The target is a GNAT family acetyltransferase.

Target sequence: MRIRSFDVADTEPVVALWRAAGLVVPWNDPYRDIERKLTVQPELFLVAVAGDDDAVVGTAMVGYEGHRGWVNYLAVDAAHRGGGLGARLMAEAERLLLERGCPKLNLQVRSTNTAVIEWYRRLGYELDGAVGLGKRLIPDGPRPGHDAAAPRPAADAAE

Starting binder sequence: MSLKEQVLQEYREFLEIARAAAAEDLFYENFVDRAEQGIEYMEAHDLSDEELKVFRAQLNEDISNFYKAKEELAKQ

Folding the sequences together gives this model.
Amino acid sequence: MRIRSFDVADTEPVVALWRAAGLVVPWNDPYRDIERKLTVQPELFLVAVAGDDDAVVGTAMVGYEGHRGWVNYLAVDAAHRGGGLGARLMAEAERLLLERGCPKLNLQVRSTNTAVIEWYRRLGYELDGAVGLGKRLIPDGPRPGHDAAAPRPAADAAE
Amino acid sequence: MSLKEQVLQEYREFLEIARAAAAEDLFYENFVDRAEQGIEYMEAHDLSDEELKVFRAQLNEDISNFYKAKEELAKQ
């Protein structure tokens, strides 16, 4: 088992892994997410492979925006659970970011997901007391504000 | 009764199943997160029937993948 950079040939296995791991939502497009990542530090898009056929068994999408590092799409194949592959992916992300002078690696976990928060805490990650805010700039999938009901005219919006 | 209410009910039923599994293995937390996010999104937006059918289809895929993962993890 080894960790390497994503290659375009990995696209379908990676998307299949993300779907199997419950990481795909209707308002995101995993193919568009990959396409975008390939234009920004693609060497930090990590895959874990196993066996002679290099079957994809894990991912970590790593980025360094010049102030902080980030990890998204951390995934481990169900058949390879329990061997520390998630921790190895995080350790490789940390190593690559440290080589680039990155002082801190951030990630987001839903506040109700206490088991995953504790898993990261055992790896040395701490809650930082901030809230995350986001704004959708490009609609990737079905979105009510993009193709749903047309906005009502202001005169009719006496709501 | 409405399609929105039907799809939300389907999401909530799966959410309870996913939460029970996640209590035993954190691998399932992604399924919990996604079901919660789907409910939050549908409650916050006025979706067309076509959009609701996409949410239902994604839920059905998640359910299928959940049980595939559960079967695989039981071999370990």

The structures and binding effects described here may be plausible, but all are computed and none is measured.

## Mutant 1: p.Gln37Glu

Gln37, on the binder's helix 2, rests against the target's Trp27 and Arg110. With glutamate here, the design is predicted to bind far better. Glu37 keeps both contacts and adds a salt bridge to Arg110, which probably outweighs the loss of binder Arg34's contact with target Val25. The mutation is carried forward.

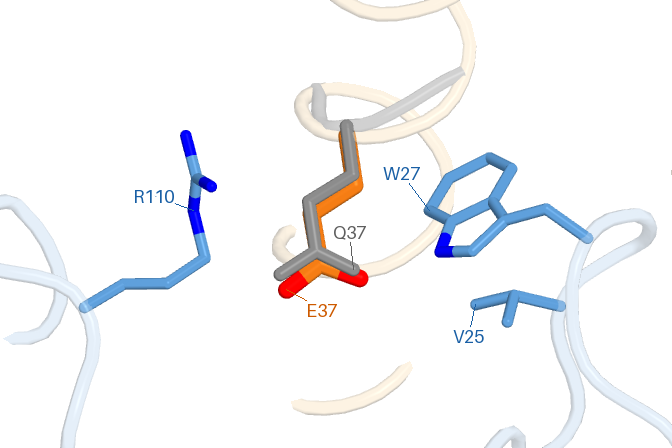
Close-up of p.Gln37Glu, with the old side chain gray, the new one orange, and target Val25, Trp27 and Arg110 blue. Throughout, dashed lines are the polar contacts of just the one model drawn; the description keeps to bonds found in a majority of the models.

## Mutant 2: p.Glu37Asn

Asparagine replaces the glutamate that now touches target Trp27 and pairs with Arg110. This ranks far worse than the best design so far. No reliable bound structure emerges, but a shorter, neutral side chain would plausibly lack both the reach and the charge to engage that arginine.

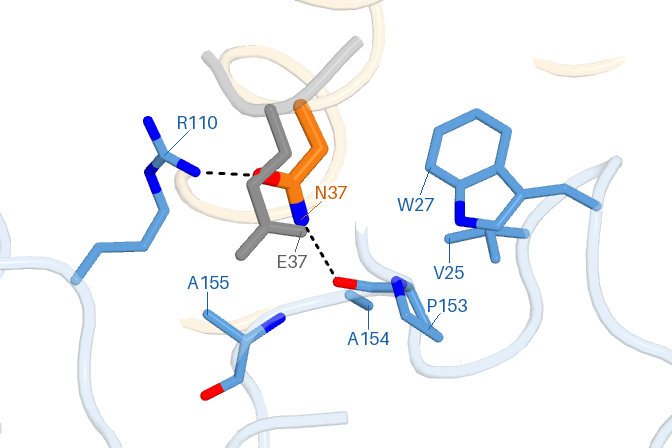
Position 37 in p.Glu37Asn, with target residues including Val25, Trp27 and Arg110.

## Mutant 3: p.Glu61Gln

On helix 3, binder Glu61 forms a salt bridge with target Arg19. Changing it to glutamine is predicted to be damaging. Gln61 still hydrogen bonds to Arg19, and since the side chains are similar in size, the missing charge is the likely cost.

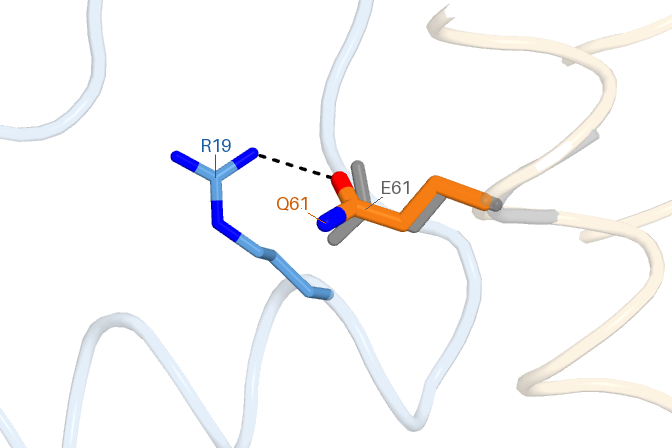
The p.Glu61Gln mutation beside target Arg19.

## Mutant 4: p.Glu61Tyr

The same partner of target Arg19 now becomes tyrosine. The mutant is predicted to bind far more weakly than the best design so far. Tyr61 lies against Arg19 without a salt bridge or hydrogen bond, and binder Gln58 loses contact with target Val24. Aromatic packing seems a poor substitute for charge pairing here.

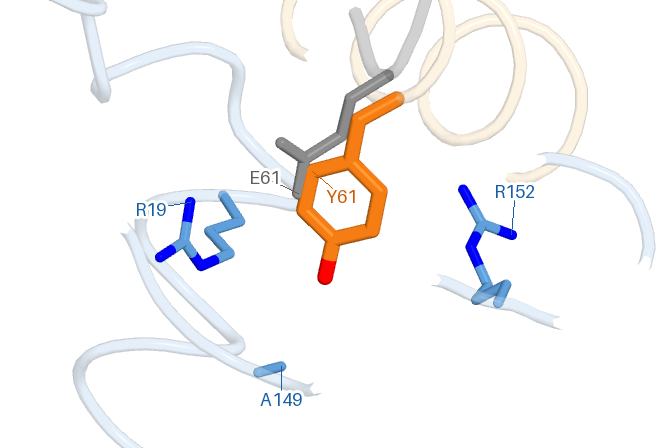
The p.Glu61Tyr mutation with target Arg19, Ala149 and Arg152.

## Mutant 5: p.Asn30Gly, p.Glu37Val, p.Ala57Ser, p.Asn65Glu

Binder Asn30 and Asn65 hydrogen bond to the target backbone at Ala21 and Arg19, respectively. Glu37 pairs with target Arg110, while Ala57 has no lasting contact. Together the mutations rank far worse, and the binder cannot be placed with confidence. Losing the salt bridge and putting glycine in a helix could both contribute, though neither effect is isolated.

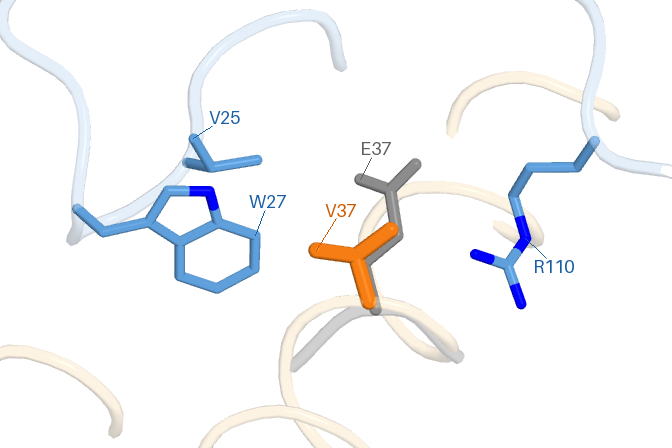
The p.Glu37Val mutation, laid onto the earlier design's pose, with target Val25, Trp27 and Arg110.

## Mutant 6: p.Leu73Ile

Near the end of helix 3, binder Leu73 sits against target Ala78 and Arg81. Isoleucine is predicted to be advantageous. It touches the same residues, so the contacts do not explain the gain. Ile73 joins Glu37 in the best design so far.

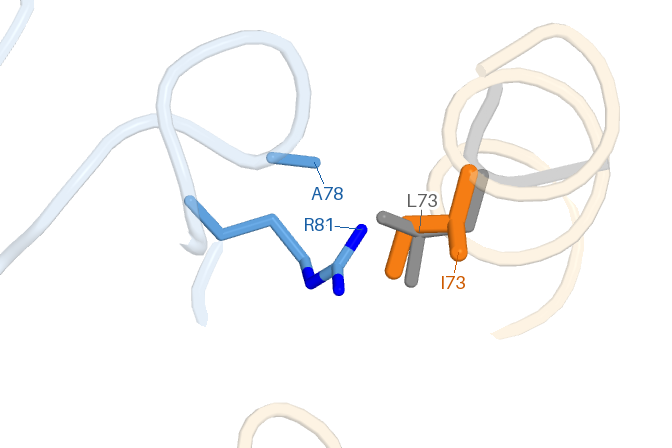
The p.Leu73Ile mutation next to target Ala78 and Arg81.

## Mutant 7: p.Phe27Val, p.Phe31Tyr, p.Glu50Arg, p.Gln76Phe

On helix 2, Phe27 covers target Ala21, Ala78 and Arg81, and Phe31 covers Ala21 and Gly22. Binder Glu50 lies near the similarly charged target Asp147, and the terminal Gln76 hydrogen bonds to target Arg81 and the backbone of Ala78 and Ala79.

The combination is predicted to destabilize the complex greatly, leaving its geometry uncertain. Any relief of charge repulsion at position 50 may be swamped by disturbed aromatic packing and lost hydrogen bonds.

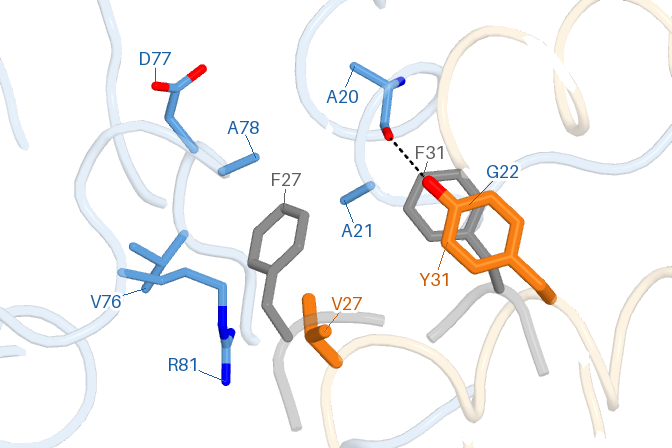
The p.Phe27Val and p.Phe31Tyr mutations among target residues including Ala21, Gly22, Ala78 and Arg81.

## Mutant 8: p.Asp25Phe, p.Glu36Ala, p.Glu61Tyr, p.Ala69Ser

Binder Asp25, Glu36 and Glu61 form salt bridges with target Arg81, Arg110 and Arg19, respectively, while Ala69 only grazes target Ala78. This mutant is predicted to bind far worse and has no dependable pose. Stripping acids from an arginine-rich site is a likely cause, but p.Glu61Tyr is very damaging alone, so the cost of the others is unknown.

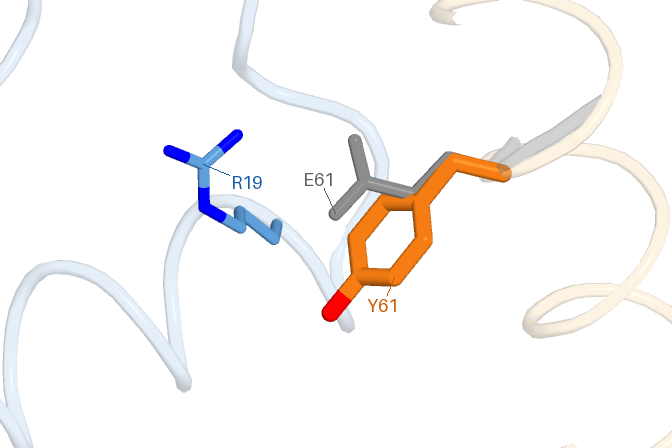
The p.Glu61Tyr mutation near target Arg19, superimposed on the earlier design's pose.

## Mutant 9: p.Lys53Glu

Lys53, on binder helix 3, makes no consistent contact with the target. Reversing its charge is predicted to be tolerated, with about the same ranking. Glu53 finds no partner either, suggesting that added negative charge needs the right location to help. Lys53 stays.

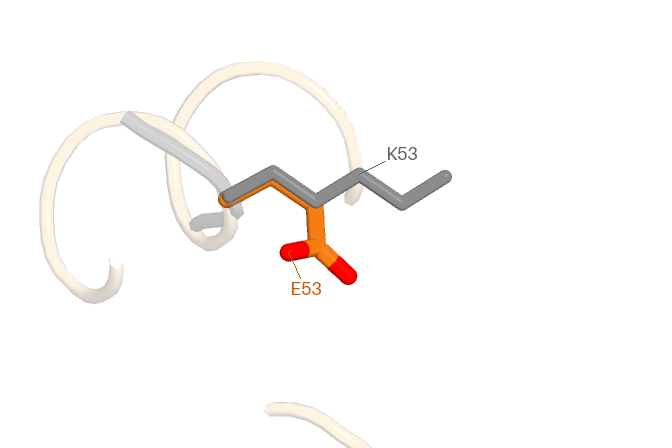
The p.Lys53Glu mutation, with no target residue close enough to draw.

## Mutant 10: p.Ala21Gly

The binder's own Ala21 is on helix 1 and does not steadily touch the target. The ranking hardly moves with glycine. It too stays out of the interface, which may explain the indifference, and the best design so far is unchanged.

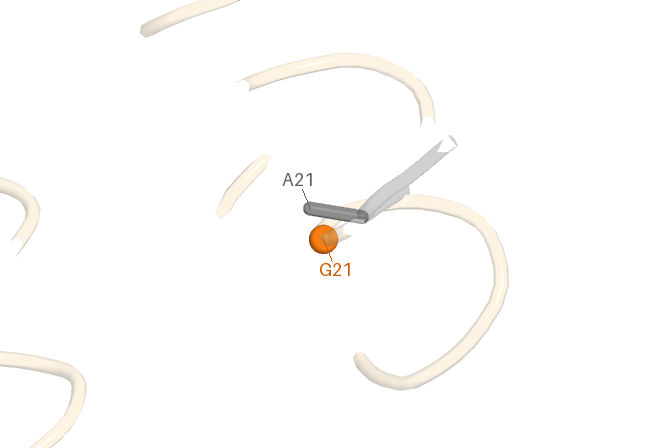
The binder's p.Ala21Gly mutation, with no target residue in range.

## Mutant 11: p.Leu8Ile, p.Ala21Gly, p.Tyr28Phe, p.Glu50Asp

Binder Leu8, Ala21 and Tyr28 have no regular target partners, while Glu50 on helix 3 is close to target Asp147. The mutant is predicted to bind more tightly, and all four mutations are carried forward.

Asp50 just brushes target Pro144 and no longer shows the close approach to Asp147. The shorter acid may ease repulsion, but the other mutations could also act through the binder's fold, so none can take the credit.

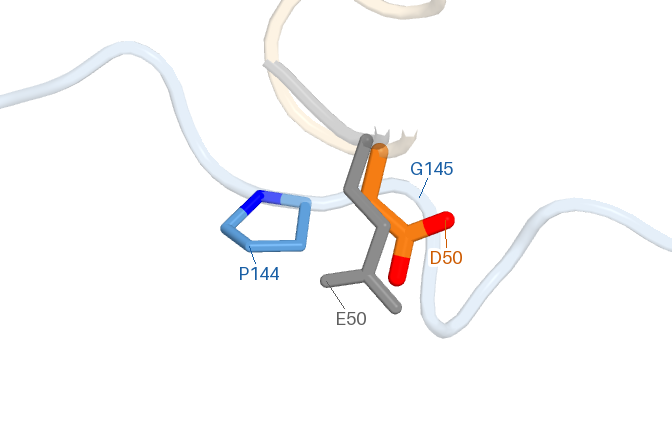
The p.Glu50Asp mutation with target Pro144 and Gly145.

## Mutant 12: p.Glu36Asp, p.Glu40Trp, p.Phe55Asp, p.Ile73Tyr

Binder Glu36 and Glu40 both pair with target Arg110. Phe55 nestles against target Pro26, Trp27 and Pro142, and Ile73 meets target Ala78 and Arg81. This set ranks far worse than the best design so far and gives no trustworthy pose. Placing aspartate against nonpolar rings is one plausible penalty, and thinning the acidic cluster around Arg110 is another.

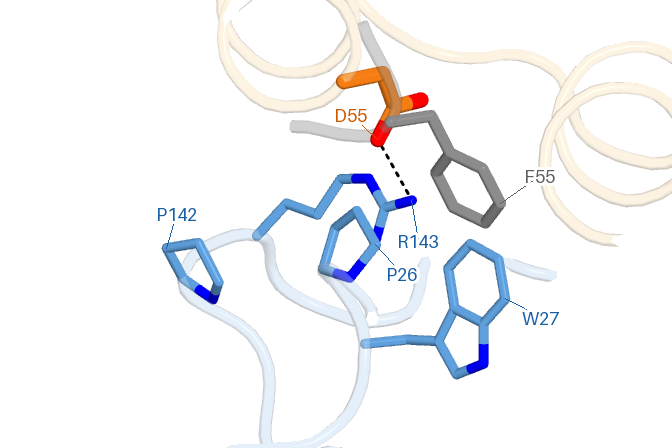
The p.Phe55Asp mutation with target Pro26, Trp27, Pro142 and Arg143.

## Mutant 13: p.Glu29Asn, p.Phe31Ser, p.Glu72Asn, p.Ile73Met

On helix 2, Glu29 lies along target Asn113, Ala115 and Val116, and Phe31 against target Ala21 and Gly22. On helix 3, Glu72 touches target Ala78 and Ala79, and Ile73 touches Ala78 and Arg81. The mutations are predicted to be highly damaging together.

Ser31 and Asn72 lose steady contact, and binder Phe27 comes away from target Ala21. Asn29 gives up Ala115 but hydrogen bonds to Asn113, while Met73 keeps the same partners. Lost packing across several sites probably accounts for the drop.

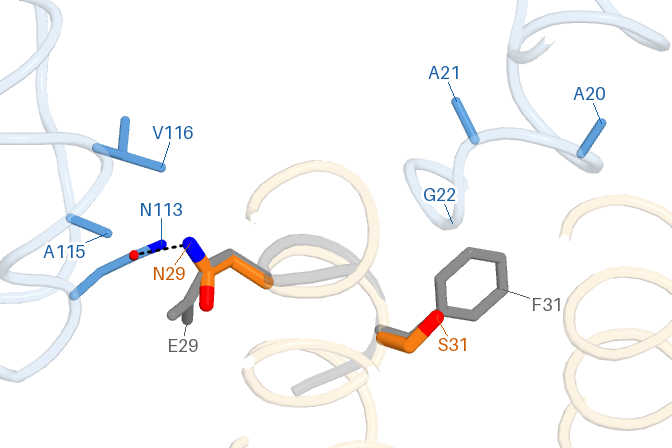
The p.Glu29Asn and p.Phe31Ser mutations with target residues including Ala21, Gly22, Asn113 and Val116.

## Mutant 14: p.Leu26Val, p.Phe27Leu, p.Phe31Ile, p.Val54Ile

Binder Leu26 fits against target Ala115, Val116 and Trp119. Phe27 and Phe31 meet at target Ala21, and Val54 contacts target Pro142, Arg143 and Pro144. Although every replacement is hydrophobic, the mutant is predicted to bind much more weakly. Its contacts cannot be assigned reliably, but side-chain shape appears to matter at one or more of these positions.

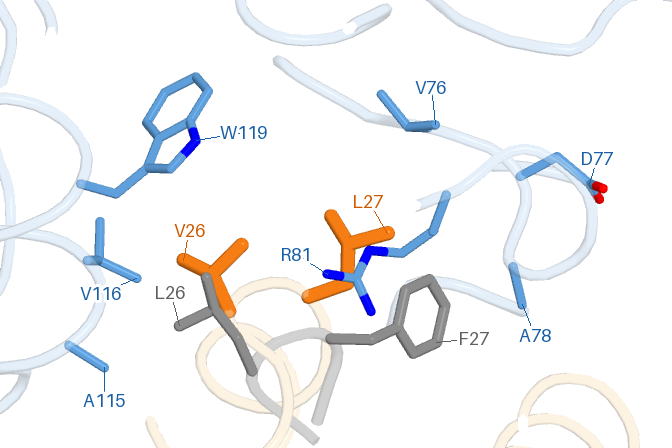
The p.Phe27Leu and p.Leu26Val mutations with target residues including Ala78, Arg81, Ala115 and Trp119.

## Mutant 15: p.Asp25Glu, p.Phe31Met, p.Gln58Ile, p.Glu72Pro

Binder Asp25 pairs with target Arg81, and Phe31 covers target Ala21 and Gly22. Gln58 touches target Val24 and Pro26, and Glu72 touches target Ala78 and Ala79. The result ranks far worse, with no convincing bound arrangement. Proline may disrupt the end of helix 3, though its effect cannot be separated from the rest.

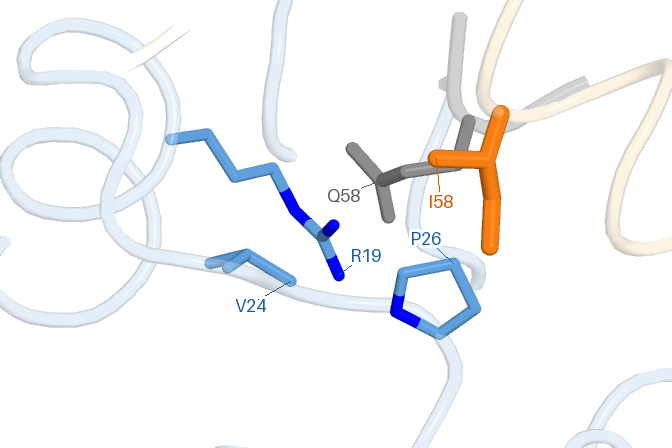
The p.Gln58Ile mutation with target Arg19, Val24 and Pro26.

## Mutant 16: p.Glu29Gln

Binder Glu29 contacts target Asn113, Ala115 and Val116 without forming a salt bridge. Glutamine is predicted to be tolerated, leaving the ranking essentially level. It hydrogen bonds to Asn113 and keeps Val116 but loses Ala115. Nearby, binder Asp33 loses its salt bridge to target Arg110, and Glu36 its hydrogen bond to target Thr112. Gains and losses may cancel, and Glu29 is retained.

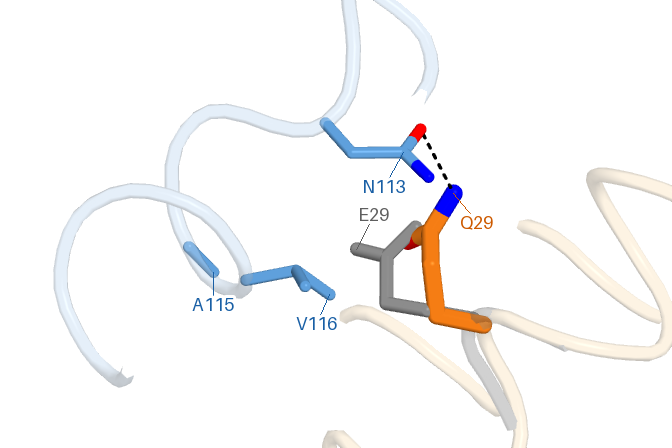
The p.Glu29Gln mutation beside target Asn113, Ala115 and Val116.

## Mutant 17: p.Gln76Leu

The binder's terminal Gln76 hydrogen bonds to target Arg81 and the backbone of Ala78 and Ala79. With leucine, the design is predicted to bind about as well. Leu76 leans on Ala79 and Arg81, while binder Asp25 loses its packing against Arg81 and Glu72 against Ala79. The new nonpolar contact may offset what is lost. The mutation is not kept.

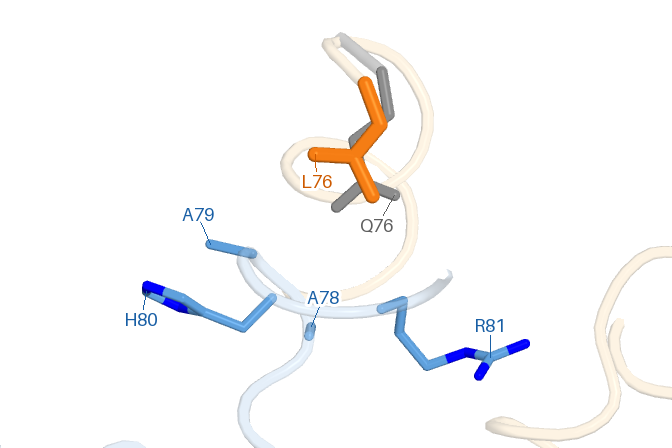
The p.Gln76Leu mutation with target Ala78, Ala79, His80 and Arg81.

## The overall best design

Mutant 11 is the best design and ranks far better than the start, with a confidently predicted interface. It carries p.Leu8Ile, p.Ala21Gly, p.Tyr28Phe, p.Gln37Glu, p.Glu50Asp and p.Leu73Ile.

Final binder sequence: MSLKEQVIQEYREFLEIARAGAAEDLFFENFVDRAEEGIEYMEAHDLSDDELKVFRAQLNEDISNFYKAKEEIAKQ

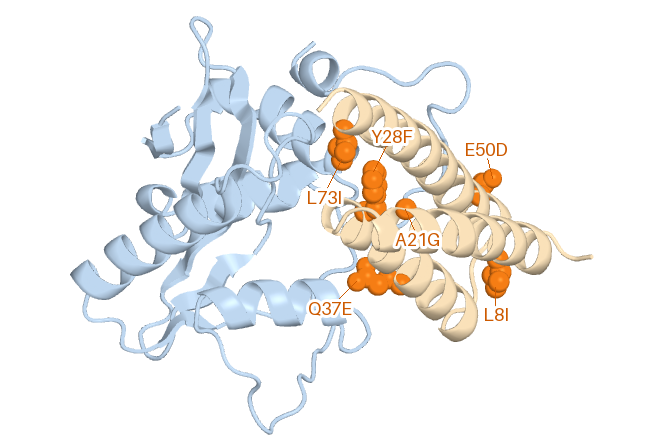
The whole final complex, with the target pale blue, the binder pale orange, and side chains that differ from the start as orange spheres.

## What this target wants from a binder

The predictions favor acids placed within reach of the target's arginines. The clearest cases, each supported by single mutations, are binder Glu37 facing Arg110 and Glu61 facing Arg19. In the model, binder Asp33, Glu36 and Glu40 also surround Arg110, and Asp25 pairs with Arg81.

They also favor well-fitted hydrophobic side chains, with isoleucine preferred over leucine at binder position 73. Leu26 lies against target Ala115, Val116 and Trp119, Phe27 and Phe31 around target Ala21, and Phe55 against target Pro26, Trp27 and Pro142. Binder Asn30 and Asn65 add hydrogen bonds to the target backbone. Apart from position 73, these sites are varied only in combination, so their individual importance is less certain.

The predictions argue against removing the charge at positions 37 or 61 and, more tentatively, against shrinking the interface aromatics, making them polar, or putting glycine or proline at helical contact sites. Binder positions 21, 29, 53 and 76 each tolerate the single mutation tried there.